The starting design is a 69-residue minibinder that lies against a PhzF family phenazine biosynthesis protein from Actinomycetes, engaging both ends of the target chain.

Target sequence: MLSFAAPPTRRTGELEEEYLEQVVAAFGIDRDQVLAHQWVDNGPGWAVVRLATAQEVLDLEPDLSRIPTAMVGAIGAYPPGSEHAFELRTFAPGAGVVEDPVCGSMNASVGQWMTGSGAAPTSYKVSQGARLGRAGDITITADSDGSVWVGGATTTCFRGTATL

Starting design: DDDSELTEVLDLVPVPPELVGRTVTFEVHLFRGASSLRNAIVTLRDADGNEVLVVAVAFGGEPVEVRRR

The predicted pose of the binder on its target:
């Protein structure tokens, strides 16, 4: 398993109400379904909303035309005892991507948020990409020094040589 | 396409001054299920096999600490 240390989050804090309302409308959900929301921006501009369950996340069919510049995810819990603690989905219309099946940078800042707030244990797994037929399987580990690691099985897609 | 995306990804990897003019082996890694090299981890190794740089592309090519367990 290869893991990288999550870099410091550049922007945290609750989303502005106008932006949150736009996200809720695009997701086709009620505001009361959003249990928490946060800027989790470590460079790309990520925001995230927490729903009560992984199934609510899986059921989302966002109208991204309502939020064409957004960079936003949704996270929701699986039942206790499940292999994965959460389902994560990442929508990046602001980068020209409808949905990113497995997003390492969002897993990093969300992992920092979830472990730092106590909403998750210091080691847990995240499922991502199921709605796109992908089996994203991410392990989040918070070390005793506060470092958060994002890990999983990897494939080496390219190998070569270069003269620098 | 793959060649264009790979070139764009490799262009984000910073070249430390001490490595200029040296030949390195690069590897581009994706987590299972990922589809875009914009989520890649890129490693560079010198001729002796030492890992001299690791970057996560999503963070603008800033070096990251990596562990293999």
């Amino acid at each position: 398993m290869l893991s990288f240390a999550a870099p410091p989050t550049r922007r945290t804090g609750e989303l502005e109400e106008e932006y949150l309302e736009q996200v809720v409308a695009a997701f086709g959900i009620d505001r009361d379904q959003v249990l928490a929301h946060q800027w989790v921006d470590n460079g790309p501009g990520w925001a995230v909303v927490r729903l009560a369950t992984a199934q609510e996340v899986l059921d989302l069919e966002p109208d991204l035309s309502r939020i064409p510049t957004a960079m936003v995810g949704a996270i929701g819990a699986y039942p206790p005892g499940s292999e994965h603690a959460f389902e994560l989905r990442t929508f990046a219309p602001g980068a020209g991507v409808v949905e990113d099946p497995v997003c390492g940078s969002m897993n990093a800042s969300v992992g920092q948020w979830m472990t730092g707030s106590g909403a998750a244990p210091t080691s847990y797994k995240v499922s991502q990409g199921a709605r796109l037929g992908r089996a994203g399987d991410i392990t989040i580990t918070a070390d005793s020094d506060g470092s958060v690691w994002v890990g999983g099985a990897t494939t080496t897609c390219f190998r070569g040589t270069a003269t620098l | 396409d793959d060649d264009s995306e790979l070139t764009e990804v490799l262009d984000l990897v910073p070249v430390p001054p001490e490595l200029v003019g040296r030949t390195v082996t690069f590897e581009v890694h994706l987590f299972r299920g990922a589809s875009s090299l914009r989520n890649a981890i890129v490693t560079l190794r010198d001729a002796d096999g030492n890992e001299v740089l690791v970057v996560a592309v999503a963070f603008g090519g800033e070096p990251v600490e990596v562990r293999r367990r």

Binder strand 1 and the preceding loop form backbone hydrogen bonds along the target's C-terminal stretch, from T155 to L164, while strand 4 pairs with the target's N-terminal strand. Binder F31 sits among target F4, I138 and V150, and binder L6, V28 and L37 gather around target F158. All structures and effects on binding described here are computed predictions, not laboratory measurements. Each variant is made from the running best and compared with it.

## Variant 1: R67→N

Replacing R67 in binder strand 4 with asparagine leaves predicted binding unchanged. The arginine forms a salt bridge with target D143, rests on W149 and pairs its backbone with S3. Asparagine keeps the W149 contact, loses the bridge and pairs with A5 instead, while binder F59 shifts toward target W46, V97 and D100. The bridge appears dispensable in this adjusted pose. With no gain, R67 stays.

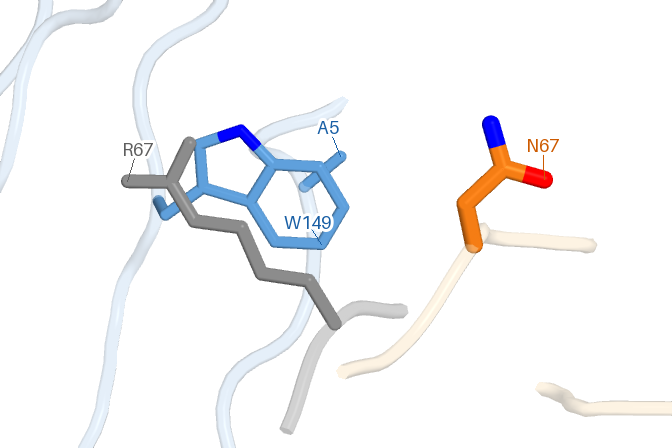
R67→N near target A5 and W149, with the old binder laid onto the new pose, the old side chain gray, the new one orange and target residues blue. Here and below, any dashes link polar atoms that lie close in one sampled model; only those that persist from model to model count as bonds in the text.

## Variant 2: F26→V

With F26→V in strand 1, predicted binding is unchanged. The ring lies across target R159, G160 and T161; the shorter valine gives up that packing but keeps the backbone hydrogen bond to G160. Valine suits a strand, and the pairing may matter more here than the ring. The starting design remains the running best.

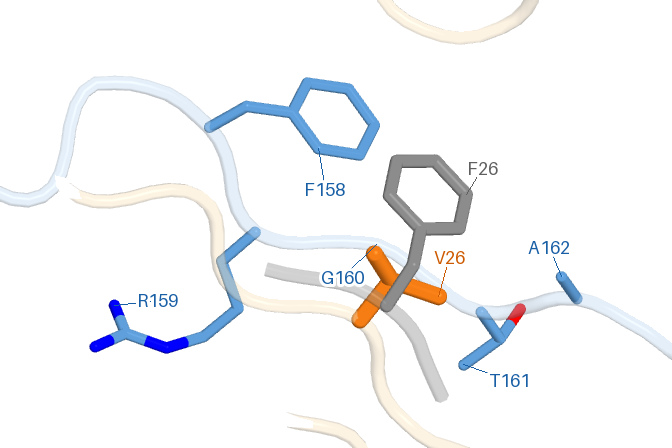
F26→V beside the target stretch from F158 to A162.

## Variant 3: E27→K

The charge reversal E27→K in strand 1 is level with the running best by the score. Glutamate forms a salt bridge with target R159, whereas lysine puts a like charge beside it. Both lie against target T156 and R159, so this position seems to depend little on charge. E27 is retained.

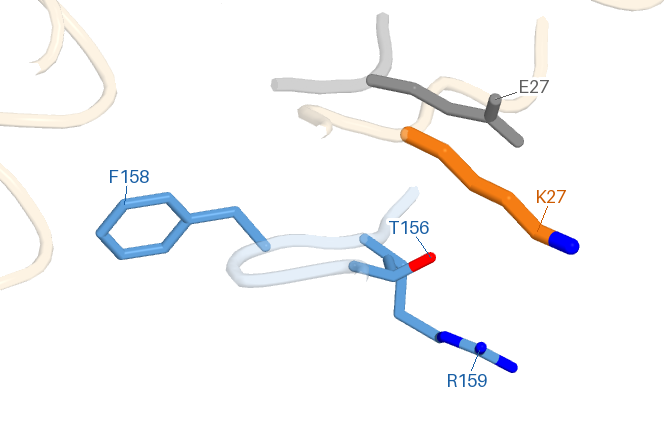
E27→K with target T156, F158 and R159.

## Variant 4: F59→M/V66→F

Together, F59→M in a loop and V66→F in strand 4 reduce predicted binding. Position 59 leaves target F4, P7, N42 and S105 for W46, A95, V97 and D100. Position 66 keeps target F4 but loses L2. Binder E65 and R67 also lose their backbone bonds to target A5 and S3, although binder R69 picks up D143 and W149. A bulky ring at 66 may disturb the strand pairing, but neither replacement is tested alone. Both are discarded.

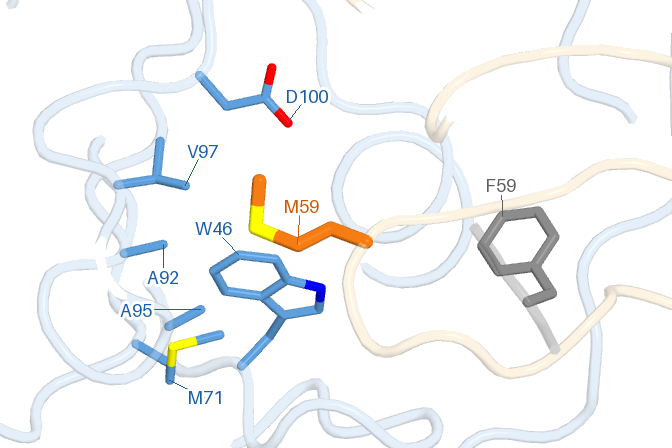
F59→M among target W46, M71, A95, V97 and D100, with the old binder laid onto the new pose.

## Variant 5: D2→R

Predicted binding is improved by D2→R in helix 1. Aspartate has no lasting contact with the target, while arginine reaches target F158 and joins the binder residues around that ring. Its long chain and flat, positive end suit an aromatic surface better than a short carboxylate does, which plausibly explains the gain, even as binder V66 loses contact with target F4. This variant becomes the running best.

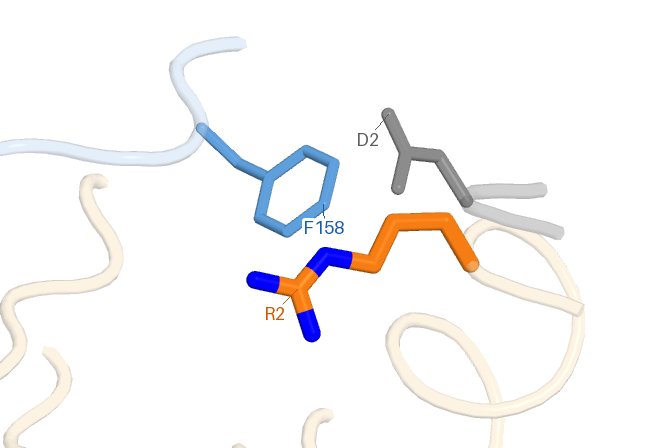
D2→R with target F158.

## Variant 6: H29→Q

H29→Q in strand 1 makes no difference to predicted binding. Histidine touches target L2, T154 and T156 and hydrogen-bonds to T156. Glutamine lies along T154, T155 and T156 and bonds to T154, while binder E27 takes up a bond to T156. One polar arrangement seems to substitute evenly for another on these threonines, and the running best stands.

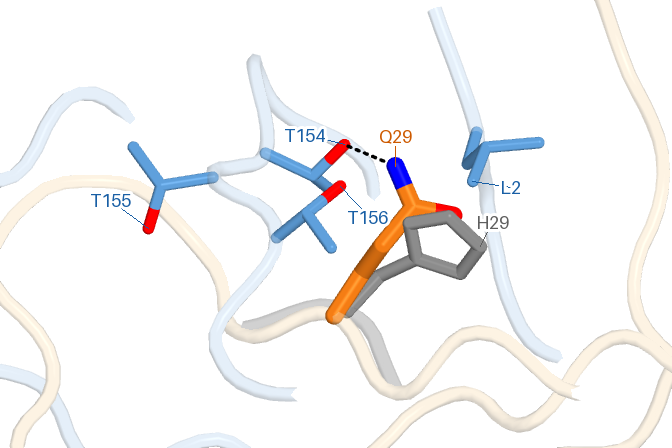
H29→Q with target L2, T154, T155 and T156.

## Variant 7: H29→Q/R69→Q

Combining H29→Q with R69→Q, at the end of strand 4, leaves predicted binding unchanged. Q29 again trades target L2 and the bond to T156 for packing on T155 and a bond to T154. Position 69 holds target M1 through its backbone, which either side chain permits. The pair is not carried forward.

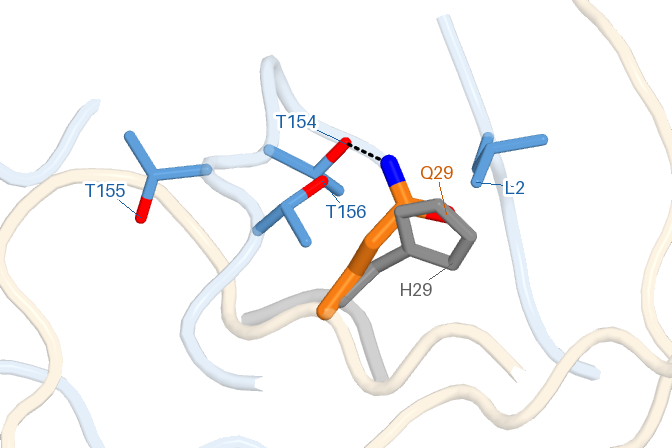
The H29→Q replacement of this pair, with target L2 and T154 to T156.

## Variant 8: S35→D

The loop replacement S35→D is neither superior nor inferior by the score. Serine only grazes target D100, P101 and R134; aspartate settles against P101 and forms a salt bridge with R134. The cost of stripping water from a carboxylate, or the nearness of acidic D100, may offset the new bridge. S35 stays.

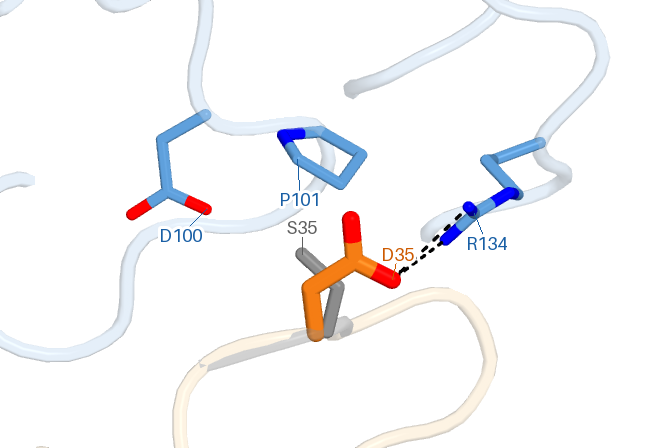
S35→D with target D100, P101 and R134.

## Variant 9: H29→Q/L30→A

The adjacent strand 1 replacements H29→Q/L30→A improve predicted binding. Q29 takes up the same threonine contacts as before. Alanine keeps the backbone bond to target T155 but gives up leucine's contact with C157. Nearby, binder A34 leaves target V102 and gains a backbone hydrogen bond to R134.

Since H29→Q alone is neutral on the same background, the gain points to L30→A, at least in the company of Q29. A smaller side chain may let the following loop settle more favorably. Both replacements enter the running best.

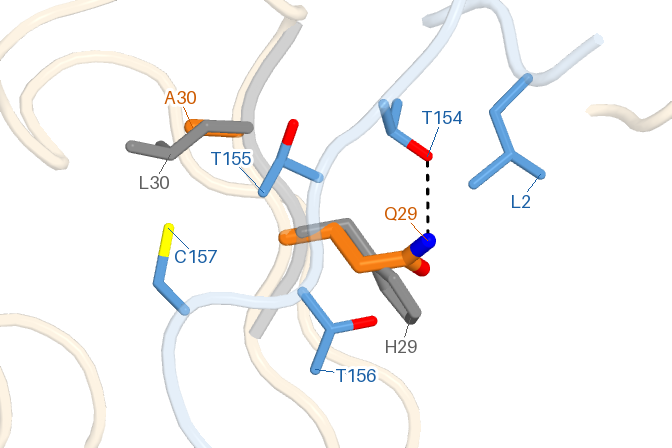
H29→Q/L30→A with target L2 and T154 to C157.

## Variant 10: G61→S

Predicted binding is unchanged by the loop replacement G61→S. Glycine makes no persistent target contact, and serine adds a hydrogen bond to the backbone of target N42. Such a bond may do little more than replace one to water. G61 is kept.

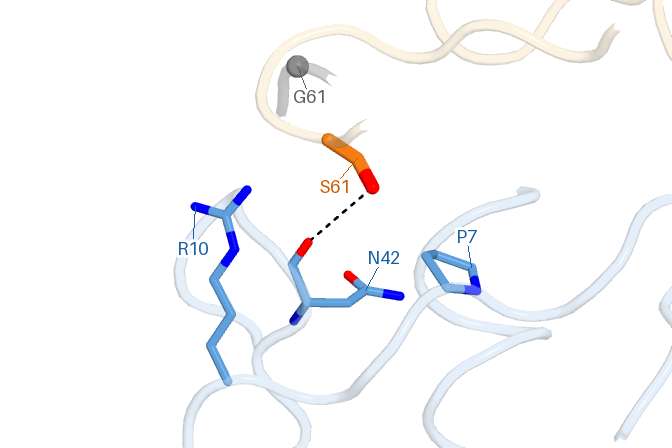
G61→S with target P7, R10 and N42.

## Variant 11: F31→Y/F59→D

F31→Y in strand 1 and F59→D in a loop together match the running best by the score. Tyrosine stays against target F4, G151, G152 and T154, exchanging packing on I138 and V150 for hydrogen bonds to the backbones of L2 and V150. Aspartate at 59 touches target P44 in place of F4, P7 and S105. Polar gains may balance nonpolar losses, but the two effects cannot be separated. Neither replacement is adopted.

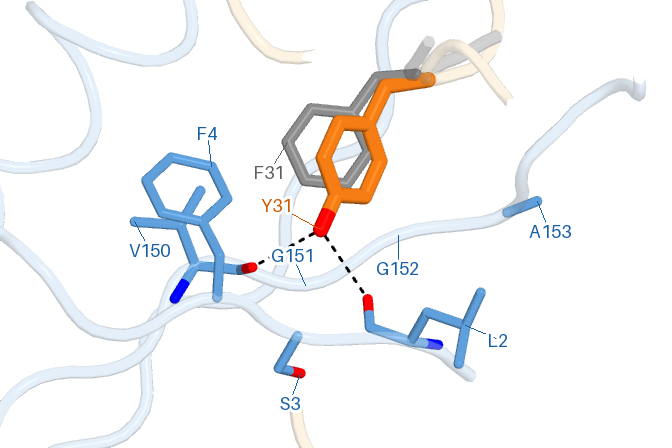
F31→Y between target L2 to F4 and V150 to A153.

## Variant 12: R67→Y

R67→Y in strand 4 is inferior by the score. Tyrosine loses the salt bridge to target D143 and the contact with W149, and its backbone pairs with A5 rather than S3. Binder Q29 also loses its packing on target T154 to T156.

Asparagine, on an earlier background, loses the same bridge and makes the same backbone switch without penalty. The likelier causes are therefore the loss of W149, which asparagine retains, and the loosening at Q29. R67 remains.

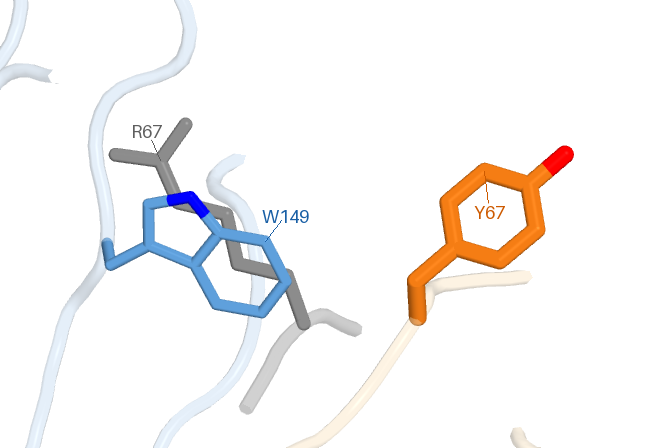
R67→Y with target W149, the old binder laid onto the new pose.

## Variant 13: R22→K

After R22→K, in the loop before strand 1, predicted binding is unchanged. Both residues hold target L164 through a backbone hydrogen bond and carry the same charge, so the interface has little reason to distinguish them. The running best keeps R22.

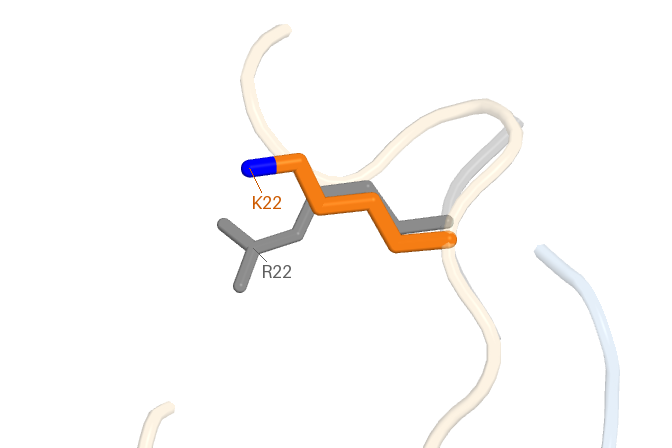
R22→K, with no target residue near enough to be drawn.

## Variant 14: A58→L

The loop replacement A58→L is superior by the score. Alanine makes no sustained contact, whereas leucine reaches target F4 and P7, nonpolar partners well suited to its branched hydrocarbon chain. Its neighbor, binder F59, gains contacts with target P44, W46 and M71. The benefit probably comes from the loop covering more hydrophobic surface overall. L58 is carried forward.

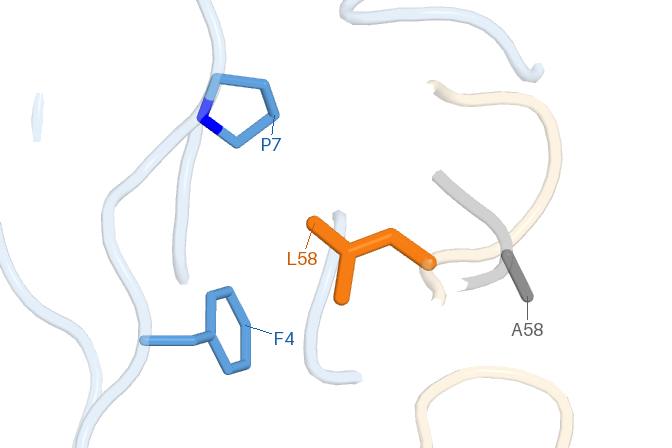
A58→L with target F4 and P7.

## Variant 15: N39→D/F59→P

With the loop replacements N39→D/F59→P, predicted binding holds steady. Aspartate keeps asparagine's hydrogen bond to the backbone of target S105 and adds one to G104, but brings its charge close to target D100. Proline retains target P44 and touches S105, giving up the phenylalanine's contacts with W46, M71 and A95. The contacts alone do not explain why this costs nothing. The pair is set aside.

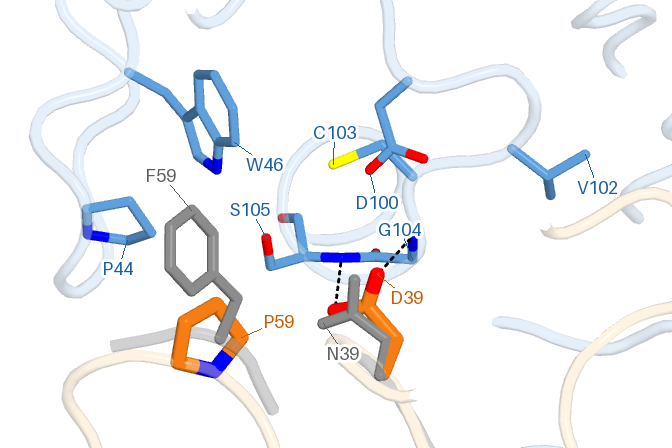
N39→D/F59→P with target P44, W46, D100, G104 and S105.

## Variant 16: R69→Q

On its own, R69→Q in strand 4 leaves predicted binding unchanged. The backbone bond to target M1 persists, and glutamine adds packing against M1 and a hydrogen bond to S3. Side-chain contacts may be worth little at a chain end, which is often mobile. R69 stays.

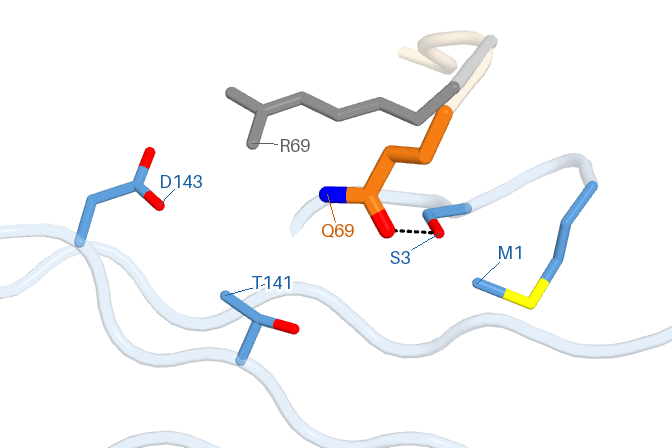
R69→Q with target M1, S3, T141 and D143.

## The resulting design

The overall best is variant 14, which carries D2→R/H29→Q/L30→A/A58→L. Its predicted binding is greatly improved over the start, and its interface is modelled with confidence.

Final design: DRDSELTEVLDLVPVPPELVGRTVTFEVQAFRGASSLRNAIVTLRDADGNEVLVVAVLFGGEPVEVRRR

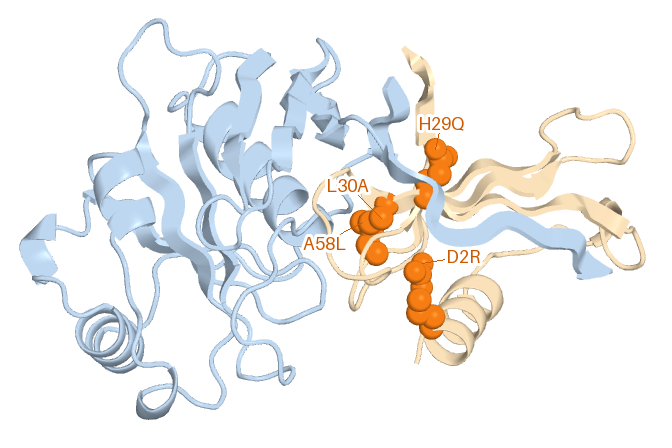
The whole final complex, with the target pale blue, the binder pale orange and side chains that differ from the start as orange spheres.

## What this target wants

The predictions favor a binder that pairs its backbone with both ends of the target: binder residues 22 to 32 along the C-terminal stretch, and 65 to 69 along the N-terminal strand. Within that frame, binder positions 22, 26, 27 and 69 tolerate the replacements tried. Position 31 holds an aromatic ring against target F4 and G151, though only aromatic residues are sampled there.

The gains favor a long arginine at binder position 2 against target F158, a hydrophobic leucine at 58 against target F4 and P7, and a small alanine at 30 beside a polar glutamine at 29. Binder position 59 changes partners readily and shows no clear side-chain requirement.

At binder position 67, the predictions favor a residue that stays on target W149, as arginine and asparagine do. They disfavor tyrosine there, and also the combination F59→M/V66→F, which comes with lost strand pairing. Added salt bridges or hydrogen bonds at binder positions 35, 61 and 69 bring no predicted benefit, so reaching the target's nonpolar surfaces while preserving the paired strands appears the more productive course.